Researcher: The target is a Mu-like prophage FluMu N-terminal domain-containing protein from Azospirillum, and the binder is a nanobody.

Target sequence: MAKLRLLATVKVAKETTLRPGAVIEVKDPEDEQAASLVARGFARWVKPGDEAEGEALPLDRIIAAIGKLDPANAKHFKGGKPELKALGDVLGADITADQRDQAWAALQG

Starting nanobody: QLQLVESGGGLVQAGGSMRLSCAASRNIRVVLVGWHRQAPGKQRELVAKIWLEGTDYADSVKGRFTISRDNTKNTVYLQMNSLKVEDTAVYYCAAEDPADGRLYWGQGTQVTVSS

How does this design sit on the target?

Modeller: Every structure and outcome here comes from computation, with nothing measured. Numbering is sequential along each chain, without an antibody scheme. From CDR2, the binder's Trp51 and Leu52 lie by the end of a target helix at Ile66 and Gly67. From CDR1, Arg29 hydrogen-bonds to the backbone of target Leu107, Val30 rests on the helix carrying that leucine, and Leu32 meets target Pro71. CDR3 brings Glu96 and Pro98 to the target loop containing Pro71 and Ala72.

Researcher: What happens with V30G/A99S?

Modeller: Binder Val30 lies against target Trp104, Leu107 and Gln108, while binder Ala99 only grazes target Gly80. The pair is predicted to be severely damaging, and no reliable binding arrangement emerges. Glycine may cost nonpolar contact and loosen CDR1, but this variant cannot separate the two mutations.

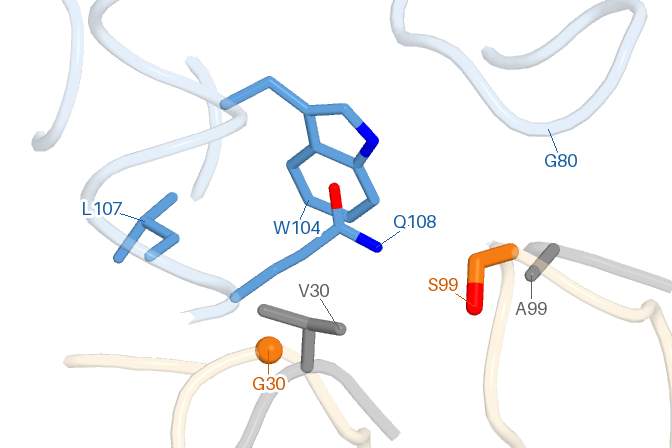
V30G/A99S is shown with old side chains in gray, new ones in orange, and target Gly80, Trp104, Leu107 and Gln108 in blue. Here and below, any dashes link polar atoms that lie close in one sampled model; a bond that most other predictions lack is treated as absent in the text.

Researcher: What about V30A?

Modeller: It shortens the same valine that touches target Trp104, Leu107 and Gln108. The variant is expected to enhance affinity, and it becomes the parent sequence, the one further mutations build on. Alanine keeps target Trp104 and Leu107 while giving up Gln108. A methyl group probably fits against this helix more comfortably than a branched side chain.

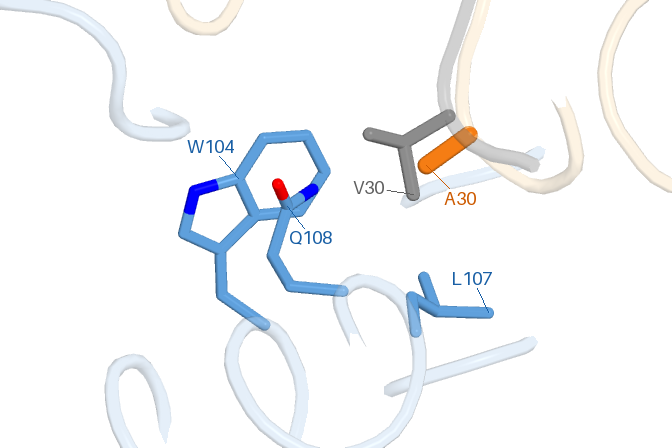
V30A is shown beside target Trp104, Leu107 and Gln108.

Researcher: How does P98T fare?

Modeller: Binder Pro98 nestles against target Pro71, Phe77 and Trp104. Threonine is predicted to destabilize the complex greatly, leaving the nanobody's placement uncertain. Proline likely both stiffens CDR3 and offers a nonpolar ring suited to the target's rings.

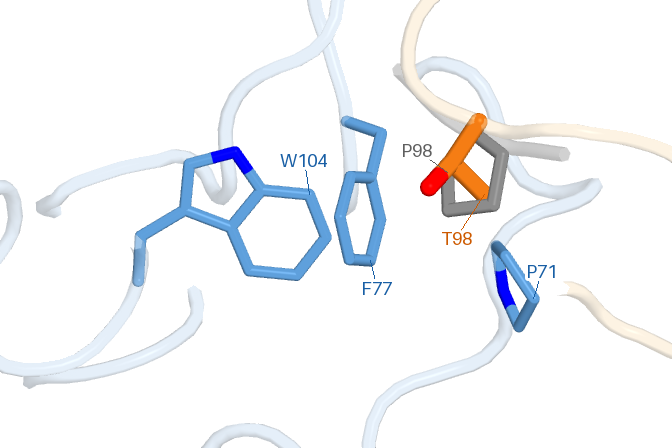
P98T is shown with target Pro71, Phe77 and Trp104.

Researcher: And L52K, in CDR2?

Modeller: Binder Leu52 covers target Ile66, Gly67 and Leu107. Lysine is expected to reduce affinity sharply. There is no dependable pose to inspect, but a charged group would plausibly be costly to bury on this nonpolar patch.

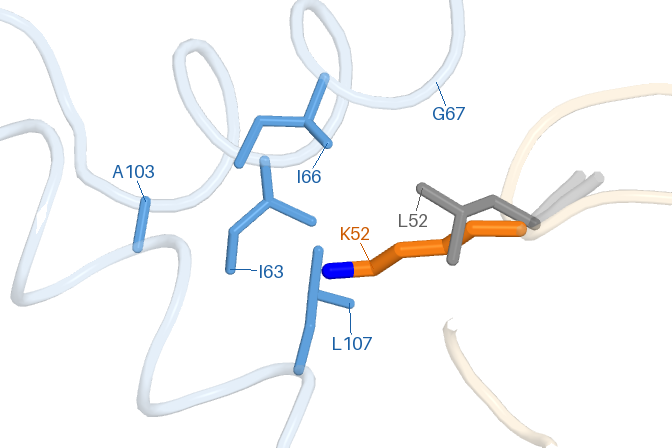
L52K is overlaid on the parent's pose, near target Ile63, Ile66, Gly67 and Leu107.

Researcher: What does A99S do by itself?

Modeller: In the parent sequence, Ala99 just brushes target Gly80, Trp104 and Gln108. Serine is predicted to be tolerated, with essentially no change, and is not carried forward. It makes the same glancing contacts. This suggests that V30G causes the trouble in the earlier pair.

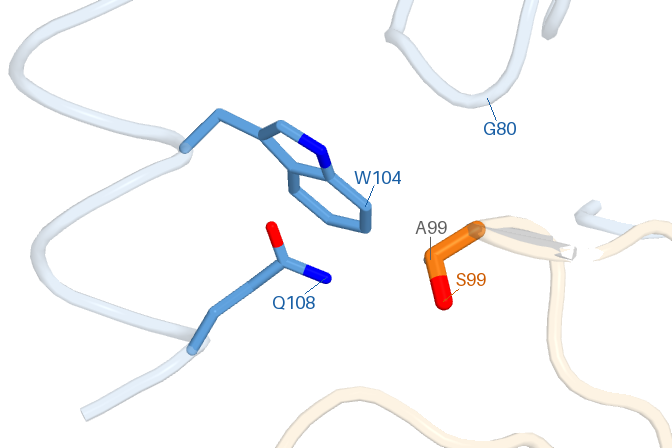
A99S is shown near target Gly80, Trp104 and Gln108.

Researcher: What comes of W51H?

Modeller: Binder Trp51 contacts target Gly67, Pro71, Phe77 and Trp104, and hydrogen-bonds to the target backbone at Ile66, Gly67 and Leu69. Histidine is predicted to diminish binding drastically, with no trustworthy pose. Although aromatic and able to hydrogen-bond, it is probably too small to fill this site.

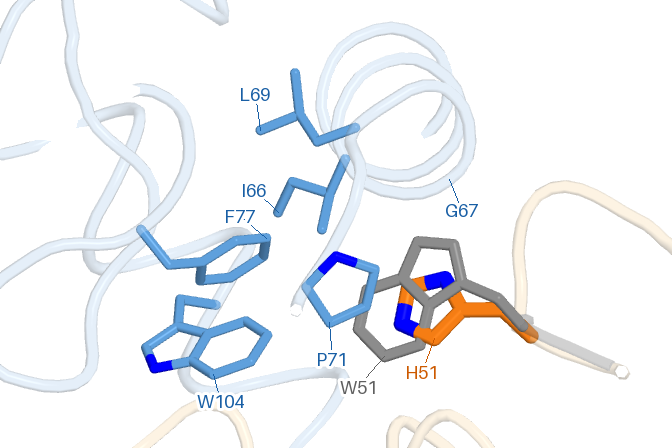
W51H is overlaid on the parent's pose, among target Ile66, Gly67, Leu69, Pro71, Phe77 and Trp104.

Researcher: What about A30S?

Modeller: Binder Ala30 sits against target Trp104 and Leu107. This variant scores far below the parent sequence and has no well-defined pose. A hydroxyl there may lose its water without finding a partner. Together with alanine's advantage over valine, this points to a site that prefers a small nonpolar side chain.

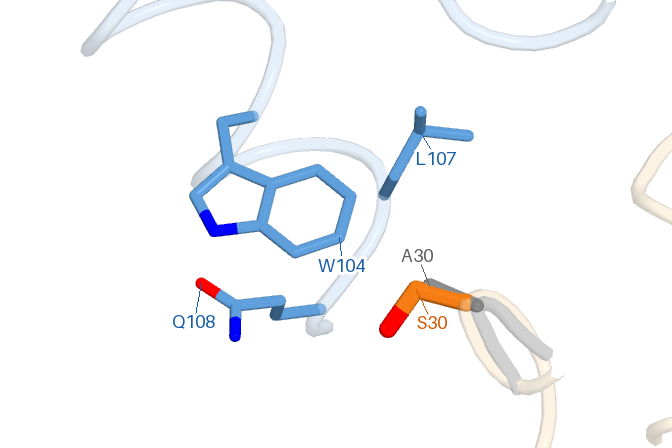
A30S is shown with target Trp104, Leu107 and Gln108.

Researcher: How does L52F/L103D compare?

Modeller: Binder Leu52 contacts target Ile66, Gly67 and Leu107, whereas binder Leu103, in CDR3, has no consistent partner on the target. The pair is predicted to boost binding substantially, and both mutations enter the parent sequence.

Binder Phe52 covers the same residues as the leucine, and Asp103 makes no lasting contact. Elsewhere, binder Asn27 gains a hydrogen bond to the backbone of target Leu107. Binder Trp51 trades its hydrogen bond to target Ile66 for packing against it and loses target Trp104, while binder Glu96 eases away from target Ala72. The broader aromatic ring may fill the nonpolar patch better, but neither mutation appears alone, so the credit belongs to the pair.

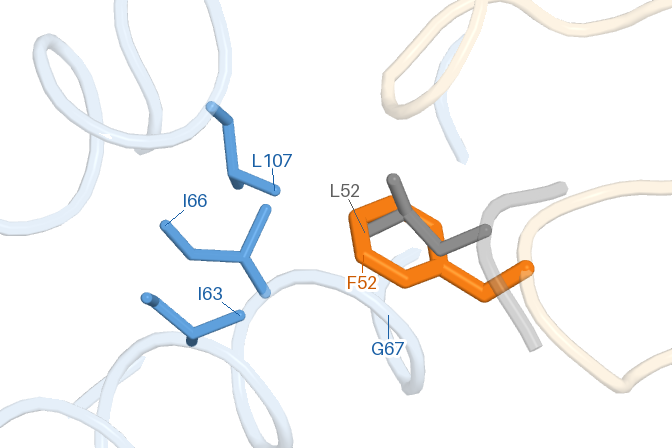
L52F is shown with target Ile63, Ile66, Gly67 and Leu107.

Researcher: What does E96Y do?

Modeller: Binder Glu96 now only skims target Ala72. Tyrosine is predicted to be advantageous and joins the parent sequence. It settles against target Pro71. The likely benefit is a useful nonpolar contact in place of a charge that does little at the interface.

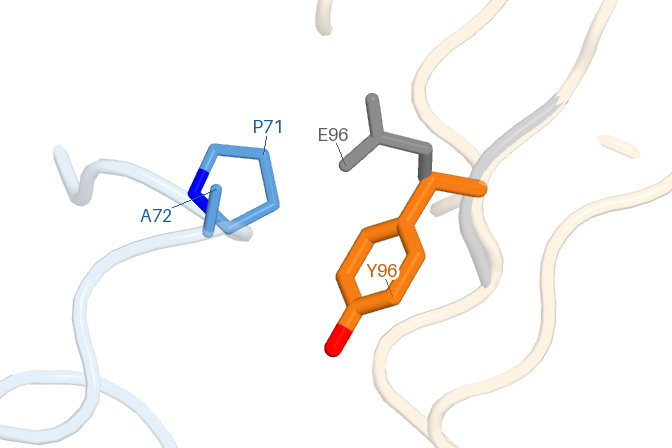
E96Y is shown beside target Pro71 and Ala72.

Researcher: And R29F?

Modeller: By this stage binder Arg29 leans on target Leu107. Phenylalanine is predicted to diminish binding, so arginine stays. The ring hardly reaches that leucine, and binder Asn27 loses its hydrogen bond to the leucine's backbone. Arginine's long, flexible chain may supply contact while helping CDR1 hold Asn27 in place.

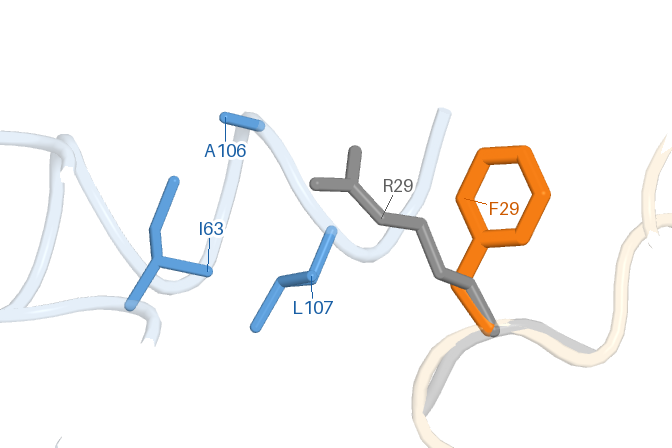
R29F is shown with target Ile63, Ala106 and Leu107.

Researcher: What is the prediction for W51V?

Modeller: Binder Trp51 now presses against target Ile66, Gly67, Pro71 and Phe77, with hydrogen bonds to the backbone of target Gly67 and Leu69. Valine is predicted to be highly damaging, and no convincing pose results. It is probably too short to span the site, and its side chain cannot donate a hydrogen bond.

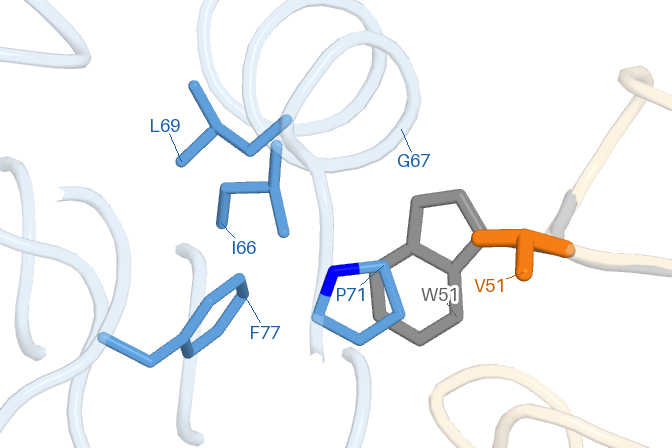
W51V is overlaid on the parent's pose, with target Ile66, Gly67, Leu69, Pro71 and Phe77.

Researcher: How about Y96M?

Modeller: Binder Tyr96 rests on target Pro71. The variant scores about level with the parent sequence, which keeps tyrosine. Methionine reaches both target Pro71 and Ala72, suggesting that nonpolar surface matters more here than an aromatic ring.

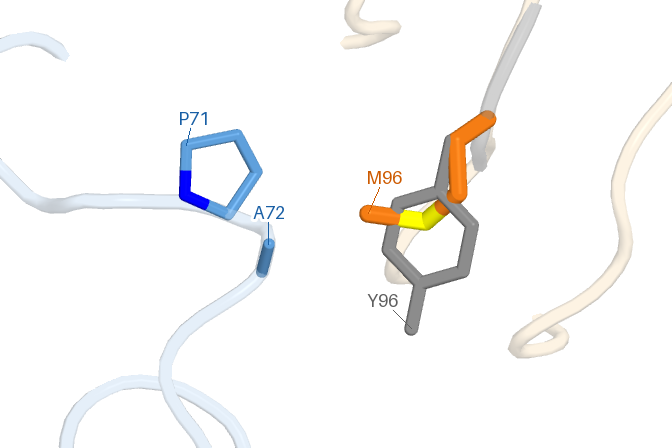
Y96M is shown beside target Pro71 and Ala72.

Researcher: What happens with R29W/Y96R?

Modeller: Binder Arg29 meets target Leu107, and binder Tyr96 meets target Pro71. Replacing both is expected to reduce affinity greatly. Tryptophan retains target Leu107, but binder Asn27 loses its hydrogen bond there, and the new arginine lies on target Ala72 instead of Pro71. Both losses may contribute, in unknown shares.

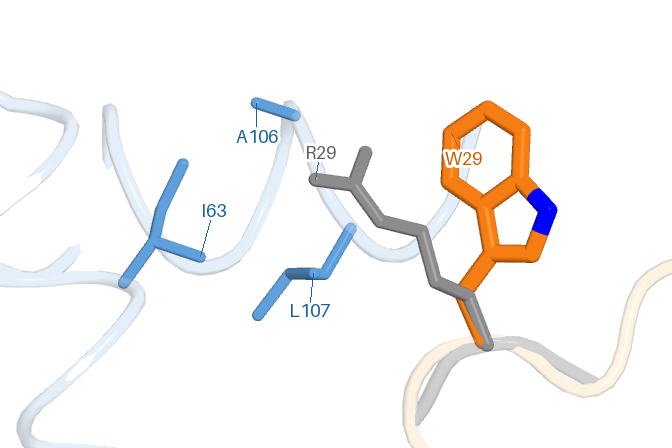
R29W is shown with target Ile63, Ala106 and Leu107.

Researcher: And R29D/W51L?

Modeller: Binder Arg29 lies on target Leu107, while binder Trp51 fills the site around target Gly67, Pro71 and Phe77. This pair is predicted to destabilize the complex severely, and the nanobody cannot be placed reliably. Losing tryptophan could be enough, given the other replacements there, so aspartate's effect is unclear.

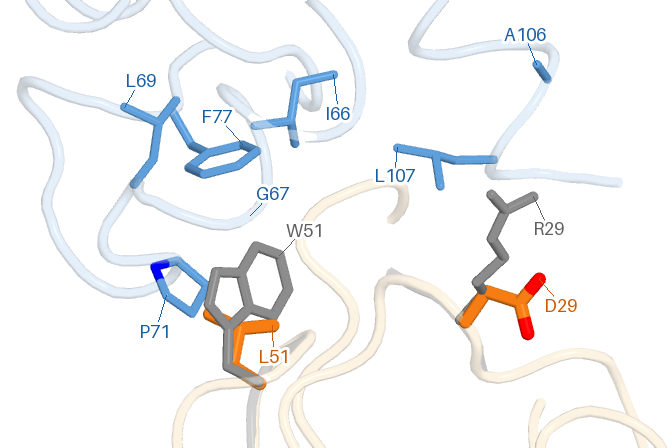
R29D/W51L is overlaid on the parent's pose, near target Ile66, Gly67, Pro71, Phe77 and Leu107.

Researcher: What does R29G do?

Modeller: It removes the side chain resting on target Leu107, and the variant scores below the parent sequence. Glycine keeps no regular contact with the target, and binder Asn27 loses its hydrogen bonds to the backbone of target Leu107 and Gln108. This again suggests that arginine supports the neighboring part of CDR1.

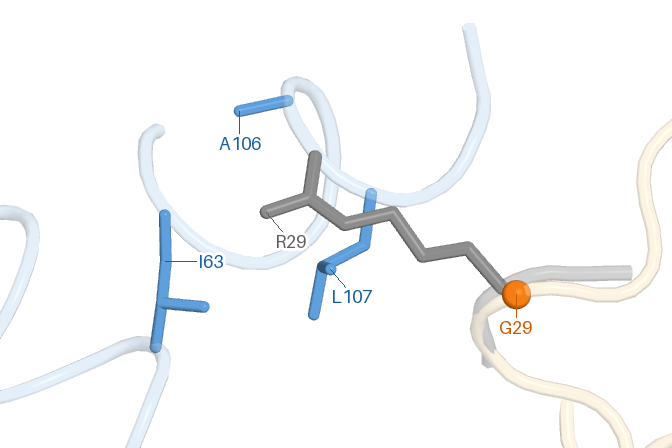
R29G is shown near target Ile63, Ala106 and Leu107.

Researcher: How does W51L fare alone?

Modeller: Binder Trp51 bridges target Ile66, Gly67, Pro71 and Phe77 while hydrogen-bonding to the backbone. Leucine is expected to reduce affinity steeply, and the pose is unresolved. This mutation could thus account for the R29D/W51L result by itself. As with valine, being hydrophobic seems insufficient without tryptophan's size and hydrogen-bond donor.

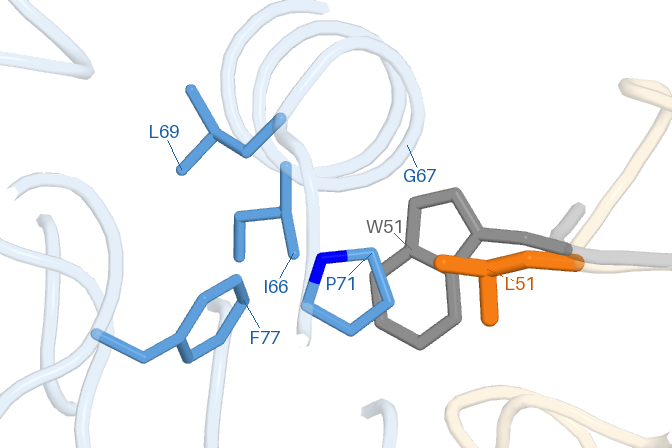
W51L is overlaid on the parent's pose, with target Ile66, Gly67, Leu69, Pro71 and Phe77.

Researcher: What about P98N?

Modeller: Binder Pro98 now lies against target Pro71 and Phe77. Asparagine is predicted to be strongly damaging. It keeps both contacts and even hydrogen-bonds to the backbone of target Pro71, but binder Tyr96 loses that proline and binder Asn27 loses its bond to target Gln108. As with threonine, the cost may lie in losing the loop shape that proline imposes.

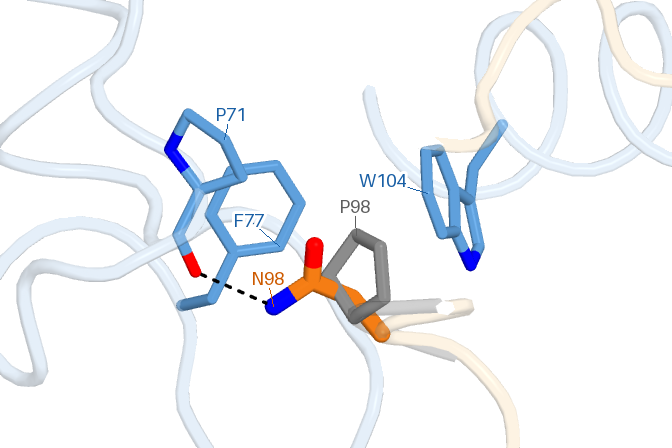
P98N is shown with target Pro71, Phe77 and Trp104.

Researcher: Which design comes out best overall?

Modeller: The one carrying V30A/L52F/E96Y/L103D. It scores far above the starting design, and its interface is predicted with confidence.

Final nanobody: QLQLVESGGGLVQAGGSMRLSCAASRNIRAVLVGWHRQAPGKQRELVAKIWFEGTDYADSVKGRFTISRDNTKNTVYLQMNSLKVEDTAVYYCAAYDPADGRDYWGQGTQVTVSS

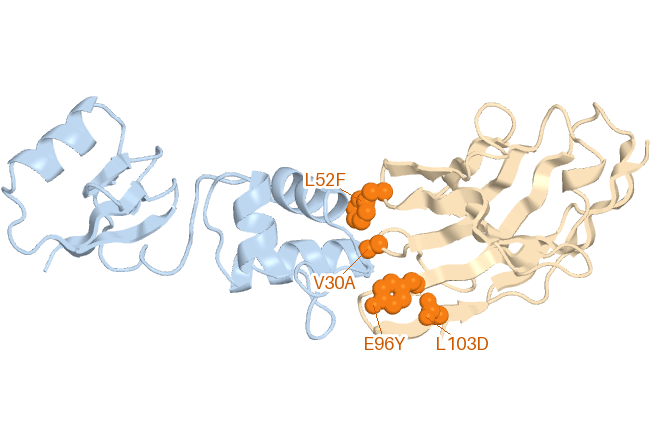
The final complex is shown with the target in pale blue, the binder in pale orange, and side chains that differ from the start as orange spheres.

Researcher: So what does this target want from a binder?

Modeller: The predictions favor closely fitted nonpolar contacts, supported by hydrogen bonds to the target's backbone. Binder Trp51 and Pro98 appear to be the anchors around target Pro71 and Phe77. Binder position 30 does best with small, nonpolar alanine against target Trp104 and Leu107. Binder position 52 favors a hydrophobic side chain, with phenylalanine's advantage seen only alongside L103D, and position 96 takes tyrosine or methionine against target Pro71. Binder Arg29 is preferred too, apparently helping Asn27 reach the target backbone.

The predictions argue against smaller residues at binder position 51, replacing Pro98, lysine at 52, serine and probably glycine at 30, and phenylalanine or glycine at 29. They also favor judging the whole interface, since a new local hydrogen bond can come with lost contacts elsewhere.